# Side-chain swaps in a minibinder against a Campylobacter coli oxidoreductase

This site on the SDR family NAD(P)-dependent oxidoreductase from Campylobacter coli poses a double chemical problem. Its strands carry backbone groups that need hydrogen-bond partners, while its helices present leucines and isoleucines that need nonpolar cover. A 72-residue minibinder has to accommodate both. All structures and binding outcomes here are computed, and none has been tested by experiment.

Target sequence: MVINASDQCFVGKPNSFAYGLTKGALGQITKSLSLDLAPKIRINAVCAGTIKTPMAERLFQDFANITHGGNTDFYWQNEAEKYPLKKVGQANEVAELIYFLASPKASFITGGLYLIDGGLTAGIPH

Starting binder: SRSFVIQVKDPEEKRIVARALVQHLRRNRRDPEKREILAEMAREVIASMLASEENREAGEAFERALEEILAQ

In silico complex, binder last:
Amino acid sequence: MVINASDQCFVGKPNSFAYGLTKGALGQITKSLSLDLAPKIRINAVCAGTIKTPMAERLFQDFANITHGGNTDFYWQNEAEKYPLKKVGQANEVAELIYFLASPKASFITGGLYLIDGGLTAGIPH
Amino acid sequence: SRSFVIQVKDPEEKRIVARALVQHLRRNRRDPEKREILAEMAREVIASMLASEENREAGEAFERALEEILAQ
């Protein structure tokens, strides 16, 4: 079982919230579930930064139609600048991590909380 | 906003996971953040069970348990 969680996909805000999430309730839930369900079921969580998904594109498109004449590039560029890798994540990038964690190749991996966030939480916020 | 991807395909494993989620929710219902996360996870697993003839009855039982806990 792989839990894909992101609470910061669509909003510019202090990145301390993502750091708090990795230390807070989701981490405790992931650990306690993994211990209760072992050895039959492995439980891991994936914490993604902003991911370019059809849902995220629709949300940005709706907002851009109101405020920027339908041009979403402004919002995507602003979001990308927040990340050390200077990009948002792609849905297939997150899917590859999920597939690996769910596969037998990850047979010794359980109770883990795994960031895929372009380096956003690796340093001190500016 | 949160998104959860739960990849449990075996009908028996779905029942085991749903039971564990409901039990954790019952223990943590007074913690708003944990309650929200656990309820969302449980709804996703239960919805998958309700879509299956093999798990429909169990899924309905877990759905009732979830609703009872969240009403408290």

Each mutant is compared with the parent, meaning the best design so far.

## p.Lys34Glu

Introduced into the binder, p.Lys34Glu compromises predicted affinity. The parent's lysine lies against target Ala25, Gln28 and Ile29 and hydrogen-bonds to Gln28. Shorter and oppositely charged, glutamate probably cannot reproduce that arrangement, and the mutant has no reliable placement.

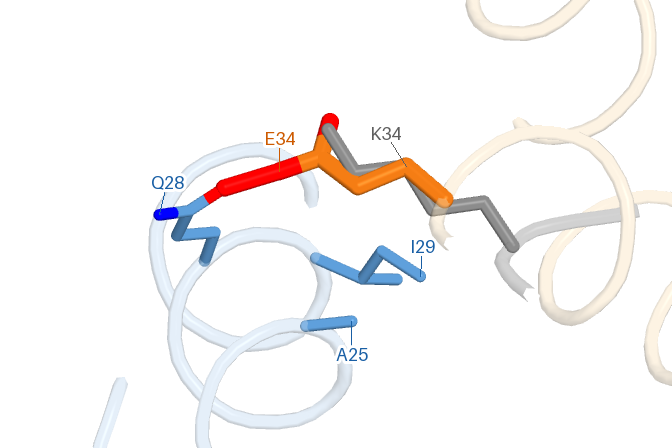
The p.Lys34Glu swap near target Ala25, Gln28 and Ile29, with the old side chain gray, the new one orange and target residues blue. Dashes in these pictures mark polar contacts in a single prediction; only those that persist from model to model count as bonds in the text.

## p.Ile16Phe, p.Ala20Leu and p.Ile37Gln

Modelled on the target, p.Ile16Phe, p.Ala20Leu and p.Ile37Gln are a probable impairment. Binder Ile16 and Ala20 originally touch target Ile41 and Leu37, respectively, while binder Ile37 covers target Ala25, Leu26 and Ile29. No convincing complex forms, perhaps because of added bulk or a buried amide.

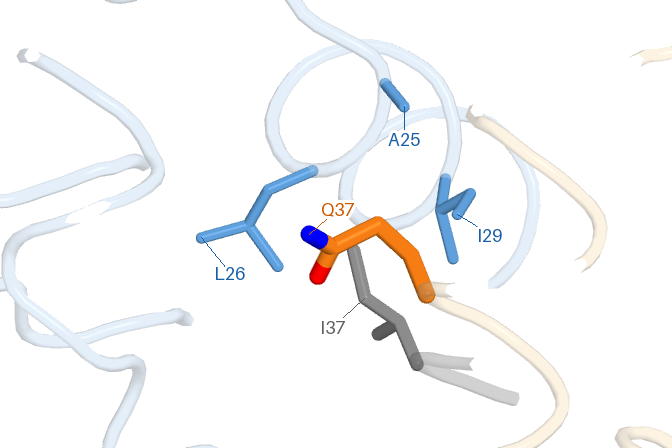
The p.Ile37Gln swap beside target Ala25, Leu26 and Ile29.

## p.Ile6Val and p.Lys34Asn

Together, p.Ile6Val and p.Lys34Asn severely impair predicted binding. Both shorten contacting side chains: binder Ile6 reaches target Met1, and binder Lys34 bonds to target Gln28. The mutant's placement is uncertain, and neither swap can be blamed alone.

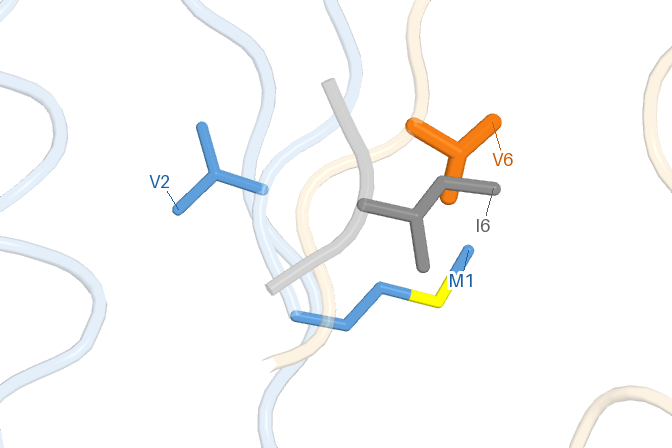
The p.Ile6Val swap near target Met1 and Val2.

## p.Val5Leu

The p.Val5Leu swap gives a predicted affinity that is badly compromised. Valine on the binder's strand contacts target Asn4 and Ile98, whereas the mutant finds no dependable fit. Valine's beta branching suits strands, so shape may matter more here than hydrophobicity.

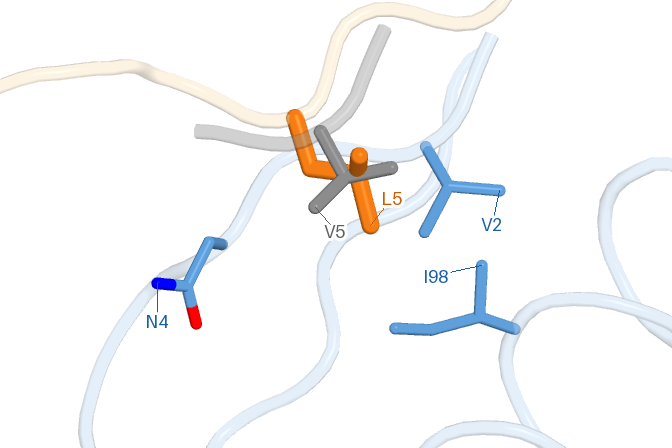
The p.Val5Leu swap among target Val2, Asn4 and Ile98.

## p.Ser3Tyr and p.Phe4Val

For p.Ser3Tyr with p.Phe4Val, the prediction is an improvement. Binder Ser3 only grazes the target, but tyrosine reaches target Leu26 and takes over the backbone hydrogen bond to target Asn4 from binder position 4. That position moves from target Ile3 and Ala5 to Met1.

In the shifted pose, binder Val5 and Ile6 gain backbone bonds to target Val2, suggesting better strand pairing. Both swaps carry forward.

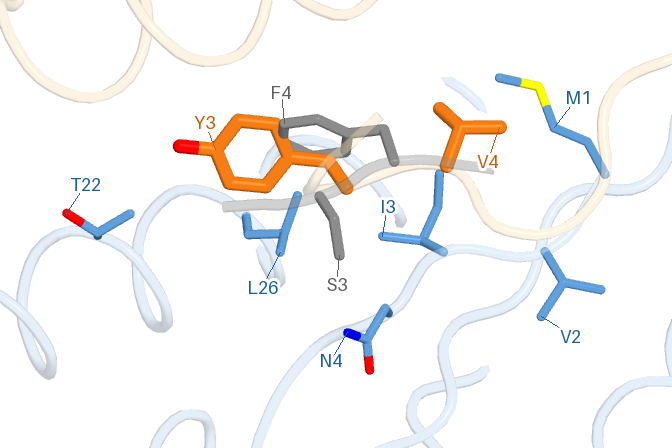
The p.Ser3Tyr and p.Phe4Val swaps near target Met1, Asn4 and Leu26, with the old binder overlaid on the new pose.

## p.Tyr3Arg, p.Glu33Gly and p.Lys34Arg

In this new parent, p.Tyr3Arg, p.Glu33Gly and p.Lys34Arg greatly impair predicted binding. Binder position 3 loses target Asn4 and Leu26, glycine gives up target Leu21, and the shifted strand loses Val5's bond to target Val2. Binder Arg34 bonds to target Gln28, apparently too little compensation.

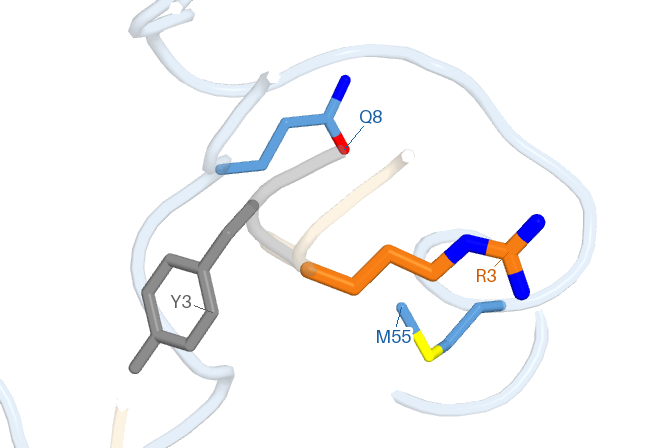
The p.Tyr3Arg swap near target Gln8 and Met55, with the old binder overlaid on the new pose.

## p.Gln7Val

Introduced alone, p.Gln7Val lowers predicted affinity. Neither residue steadily touches the target. Binder Val5 loses its packing against target Val2, but the contacts offer no direct explanation.

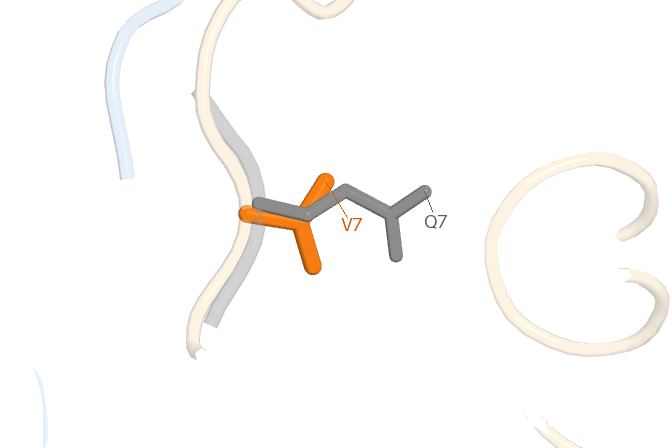
The p.Gln7Val swap, with no target residue close enough to draw.

## p.Tyr3Val, p.Val17Ile and p.His24Leu

On the target, p.Tyr3Val, p.Val17Ile and p.His24Leu are a predicted impairment. The binder shifts, losing backbone bonds to target Asn4 and Val2. Binder Ile17 keeps target Met1 and Ile41 but drops Leu37, and binder Leu24 cannot supply histidine's hydrogen bond to target Asp36. Any of these losses could contribute.

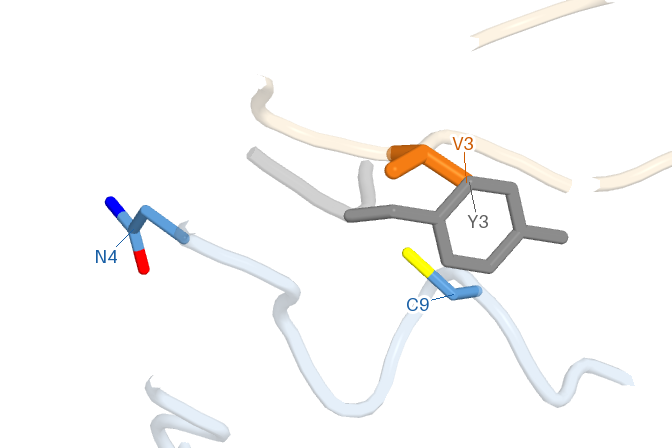
The p.Tyr3Val swap near target Asn4 and Cys9, with the old binder overlaid on the new pose.

## p.Arg2Tyr

When introduced into this binder, p.Arg2Tyr impairs predicted binding. Both residues merely brush target Asn4, so the contacts leave the decline unexplained.

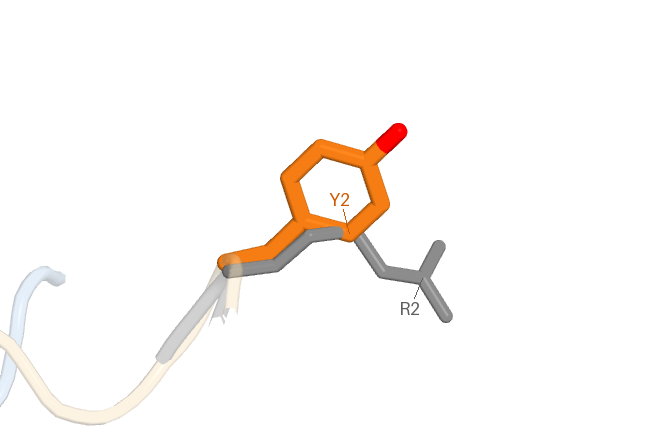
The p.Arg2Tyr swap, with no target residue within drawing range.

## p.Ile6Leu and p.Ile37His

The pair p.Ile6Leu and p.Ile37His gives a much lower predicted affinity. Leucine keeps the backbone bond to target Val2 and contact with Ile98, but no longer nestles against Val2 or Ala102. Histidine retains target Leu26 and Ile29 while losing Thr22 and Ala25. The isoleucines seem to cover these surfaces more completely.

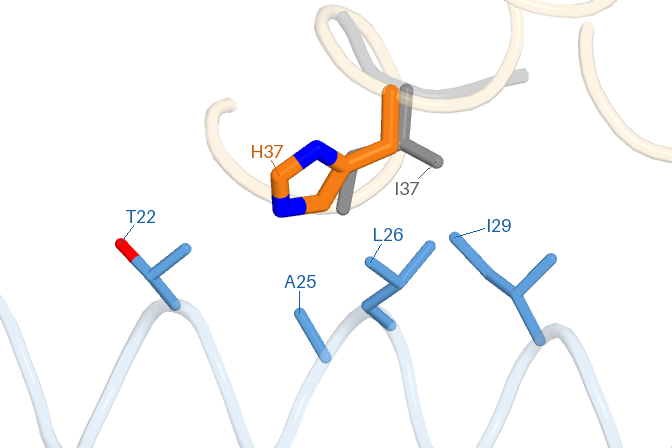
The p.Ile37His swap beside target Thr22, Ala25, Leu26 and Ile29.

## p.Glu13Ala, p.Glu33Asp and p.Met41Leu

For p.Glu13Ala, p.Glu33Asp and p.Met41Leu, the prediction is a large impairment. The parent's glutamates touch target Ile41 and Leu21, and its methionine spans target Ile3 and Ile29. Every replacement has less reach, which may explain why no credible pose emerges.

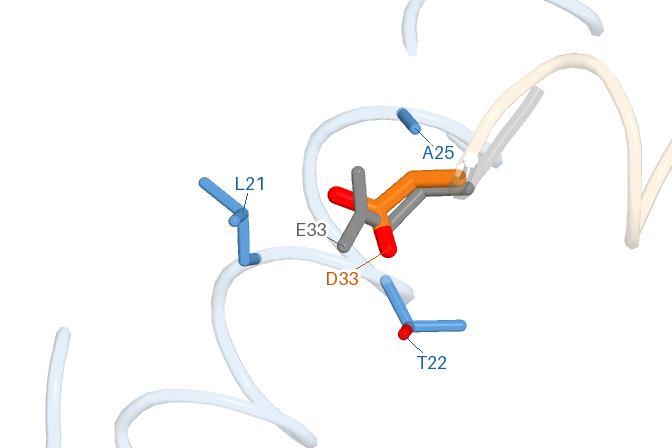
The p.Glu33Asp swap near target Leu21, Thr22 and Ala25.

## p.Tyr3Glu and p.Glu33Met

Combined, p.Tyr3Glu and p.Glu33Met sharply impair predicted binding. A carboxylate replaces the ring against target Leu26, and methionine replaces the glutamate against target Leu21. Charge beside a leucine is a plausible cost, though the mutant has no trustworthy pose to inspect.

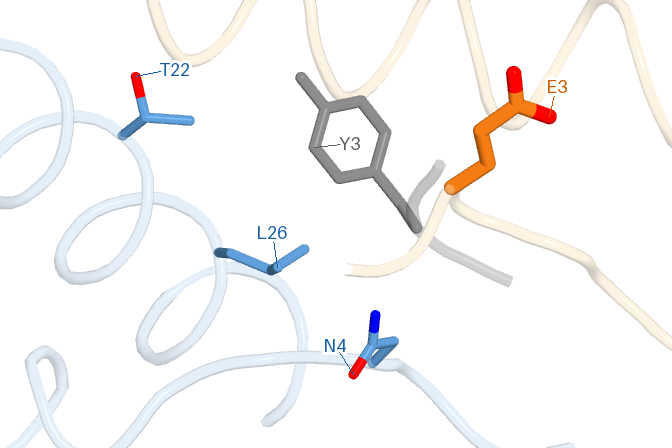
The p.Tyr3Glu mutant laid onto the parent's pose, near target Asn4, Thr22 and Leu26.

## p.Tyr3Met, p.Glu13Trp and p.Val17Thr

With p.Tyr3Met, p.Glu13Trp and p.Val17Thr, predicted affinity is heavily compromised. The pose shifts, and backbone bonds to target Asn4 and Val2 disappear. Tryptophan keeps the contact with target Ile41, while the more polar threonine largely gives up valine's hold on target Met1, Leu37 and Ile41.

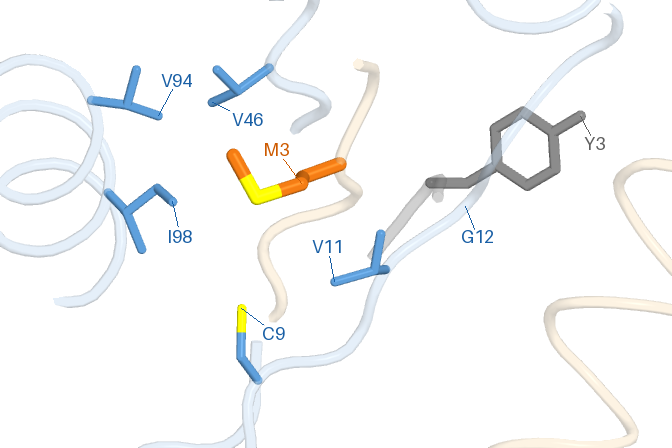
The p.Tyr3Met swap near target Val46, Val94 and Ile98, with the old binder overlaid on the new pose.

## p.Glu36Arg

Modelled on the target, p.Glu36Arg is a probable improvement. The glutamate on the binder's second helix has no lasting target contact, whereas arginine hydrogen-bonds to target Thr22. Its longer reach and donor groups likely account for the gain, and this mutant becomes the parent.

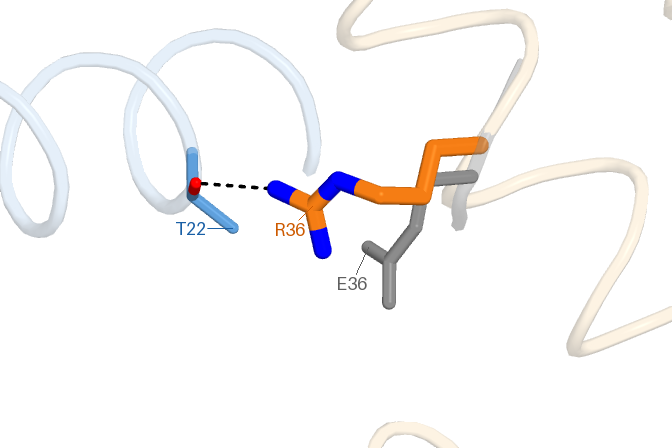
The p.Glu36Arg swap beside target Thr22.

## p.Leu66Val

In this binder, p.Leu66Val impairs predicted binding. Position 66, on the third helix, makes no steady target contact either way, and binder Val17 actually gains contact with target Ile41. The cost may lie in the binder's own packing.

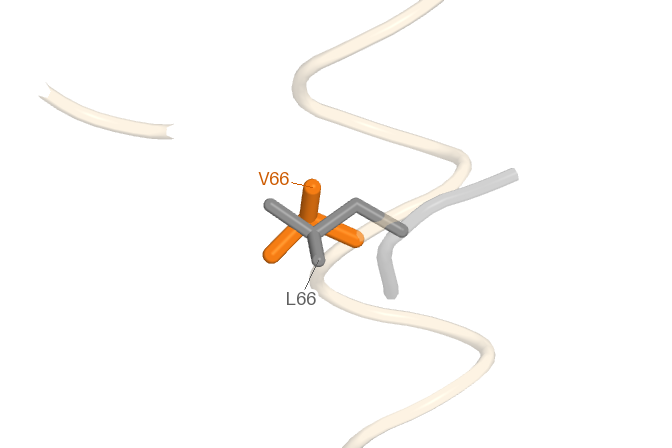
The p.Leu66Val swap, with no target residue near enough to show.

## p.Tyr3Arg and p.Glu13Asp

Introduced together, p.Tyr3Arg and p.Glu13Asp compromise predicted affinity. Aspartate forms a salt bridge with target Lys40, but arginine loses tyrosine's hold on target Asn4 and Leu26. The pose shifts and binder Val5 again loses its bond to target Val2, suggesting that strand pairing outweighs the new charge pair.

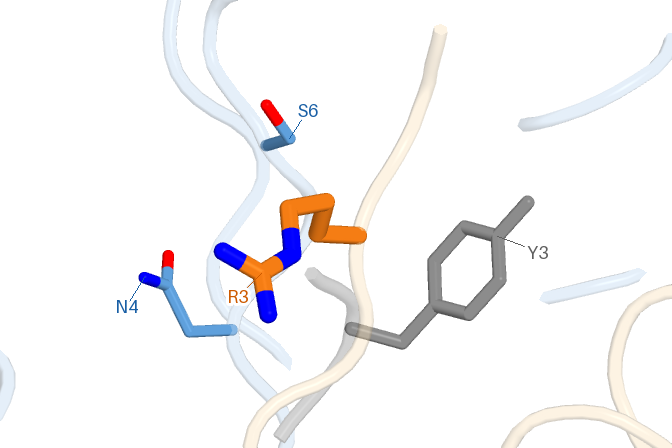
The p.Tyr3Arg swap near target Asn4 and Ser6, with the old binder overlaid on the new pose.

## p.Arg2Tyr, p.Gln7Val and p.Glu44Ser

For p.Arg2Tyr, p.Gln7Val and p.Glu44Ser, the prediction is an improvement. The binder's strand repositions. Where arginine only skimmed target Asn4, tyrosine makes a backbone bond to target Ala5 and lies against Ala5, Thr22, Leu26 and Cys47. Binder position 7, previously almost free, pairs with the backbone of target Arg42 and touches Ala102. Binder Ser44 meets target Ile3, where glutamate had no steady partner.

Binder Tyr3 leaves target Leu26 and trades its backbone bond with target Asn4 for one with Val46, while binder Ser1 pairs with target Ala48. Both p.Arg2Tyr and p.Gln7Val lose singly in an earlier parent, so their value appears to depend on context, and p.Glu44Ser is never isolated. All three carry forward.

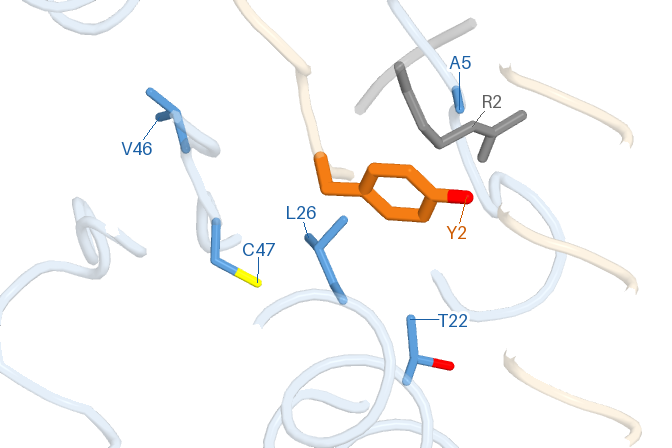
The p.Arg2Tyr swap among target Ala5, Thr22, Leu26 and Cys47, with the old binder overlaid on the new pose.

## p.Val7Leu

When introduced into this parent, p.Val7Leu severely impairs predicted binding. Leucine touches target Val2, Ile98 and Ala102, but the pose shifts and backbone bonds to target Arg42, Ala48 and Ala5 vanish. As at binder position 5, valine may support a strand geometry that leucine disturbs.

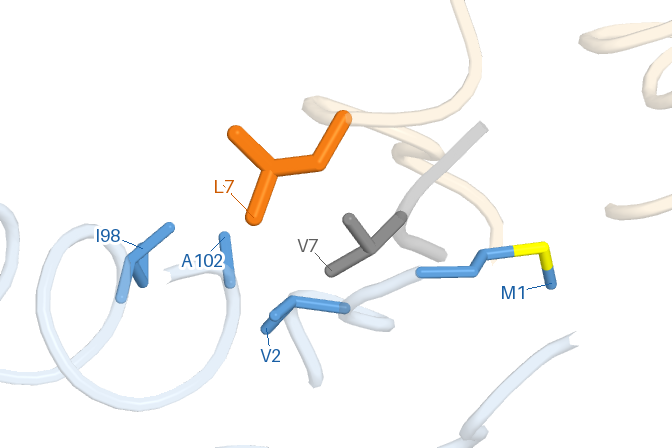
The p.Val7Leu swap near target Val2, Ile98 and Ala102, with the old binder overlaid on the new pose.

## What this target wants from a binder

The best design carries p.Arg2Tyr, p.Ser3Tyr, p.Phe4Val, p.Gln7Val, p.Glu36Arg and p.Glu44Ser. Its interface is confidently modelled, and its predicted binding is far better than the starting binder's.

Final binder: SYYVVIVVKDPEEKRIVARALVQHLRRNRRDPEKRRILAEMARSVIASMLASEENREAGEAFERALEEILAQ

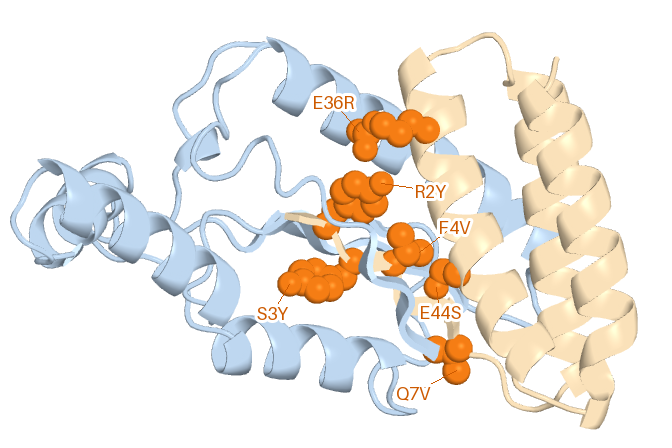
The final complex, with the target pale blue, the binder pale orange and side chains that differ from the start as orange spheres.

The predictions favor a binder strand paired on both sides. Binder positions 1, 3, 5 and 7 bond to the backbones of target Ala48, Val46, Asn44 and Arg42, while positions 2, 4 and 6 bond to target Ala5, Ile3 and Met1. The favored strand has tyrosines at 2 and 3, the latter against target Val94 and Ile98, followed by beta-branched nonpolar residues at 4 through 7.

On the binder's helices, the predictions favor aliphatic side chains at 16, 17 and 37, covering target Ile41, Leu37 and the patch around Leu26 and Ile29. Binder His24, Lys34 and Arg36 add hydrogen bonds to target Asp36, Gln28 and Thr22, and binder Glu12 forms a salt bridge with target Lys40.

They disfavor leucine at binder positions 5 and 7, glutamate at 34 and valine at 66. Replacing binder Tyr3 or making position 37 polar also accompanies a loss every time, although always alongside other swaps.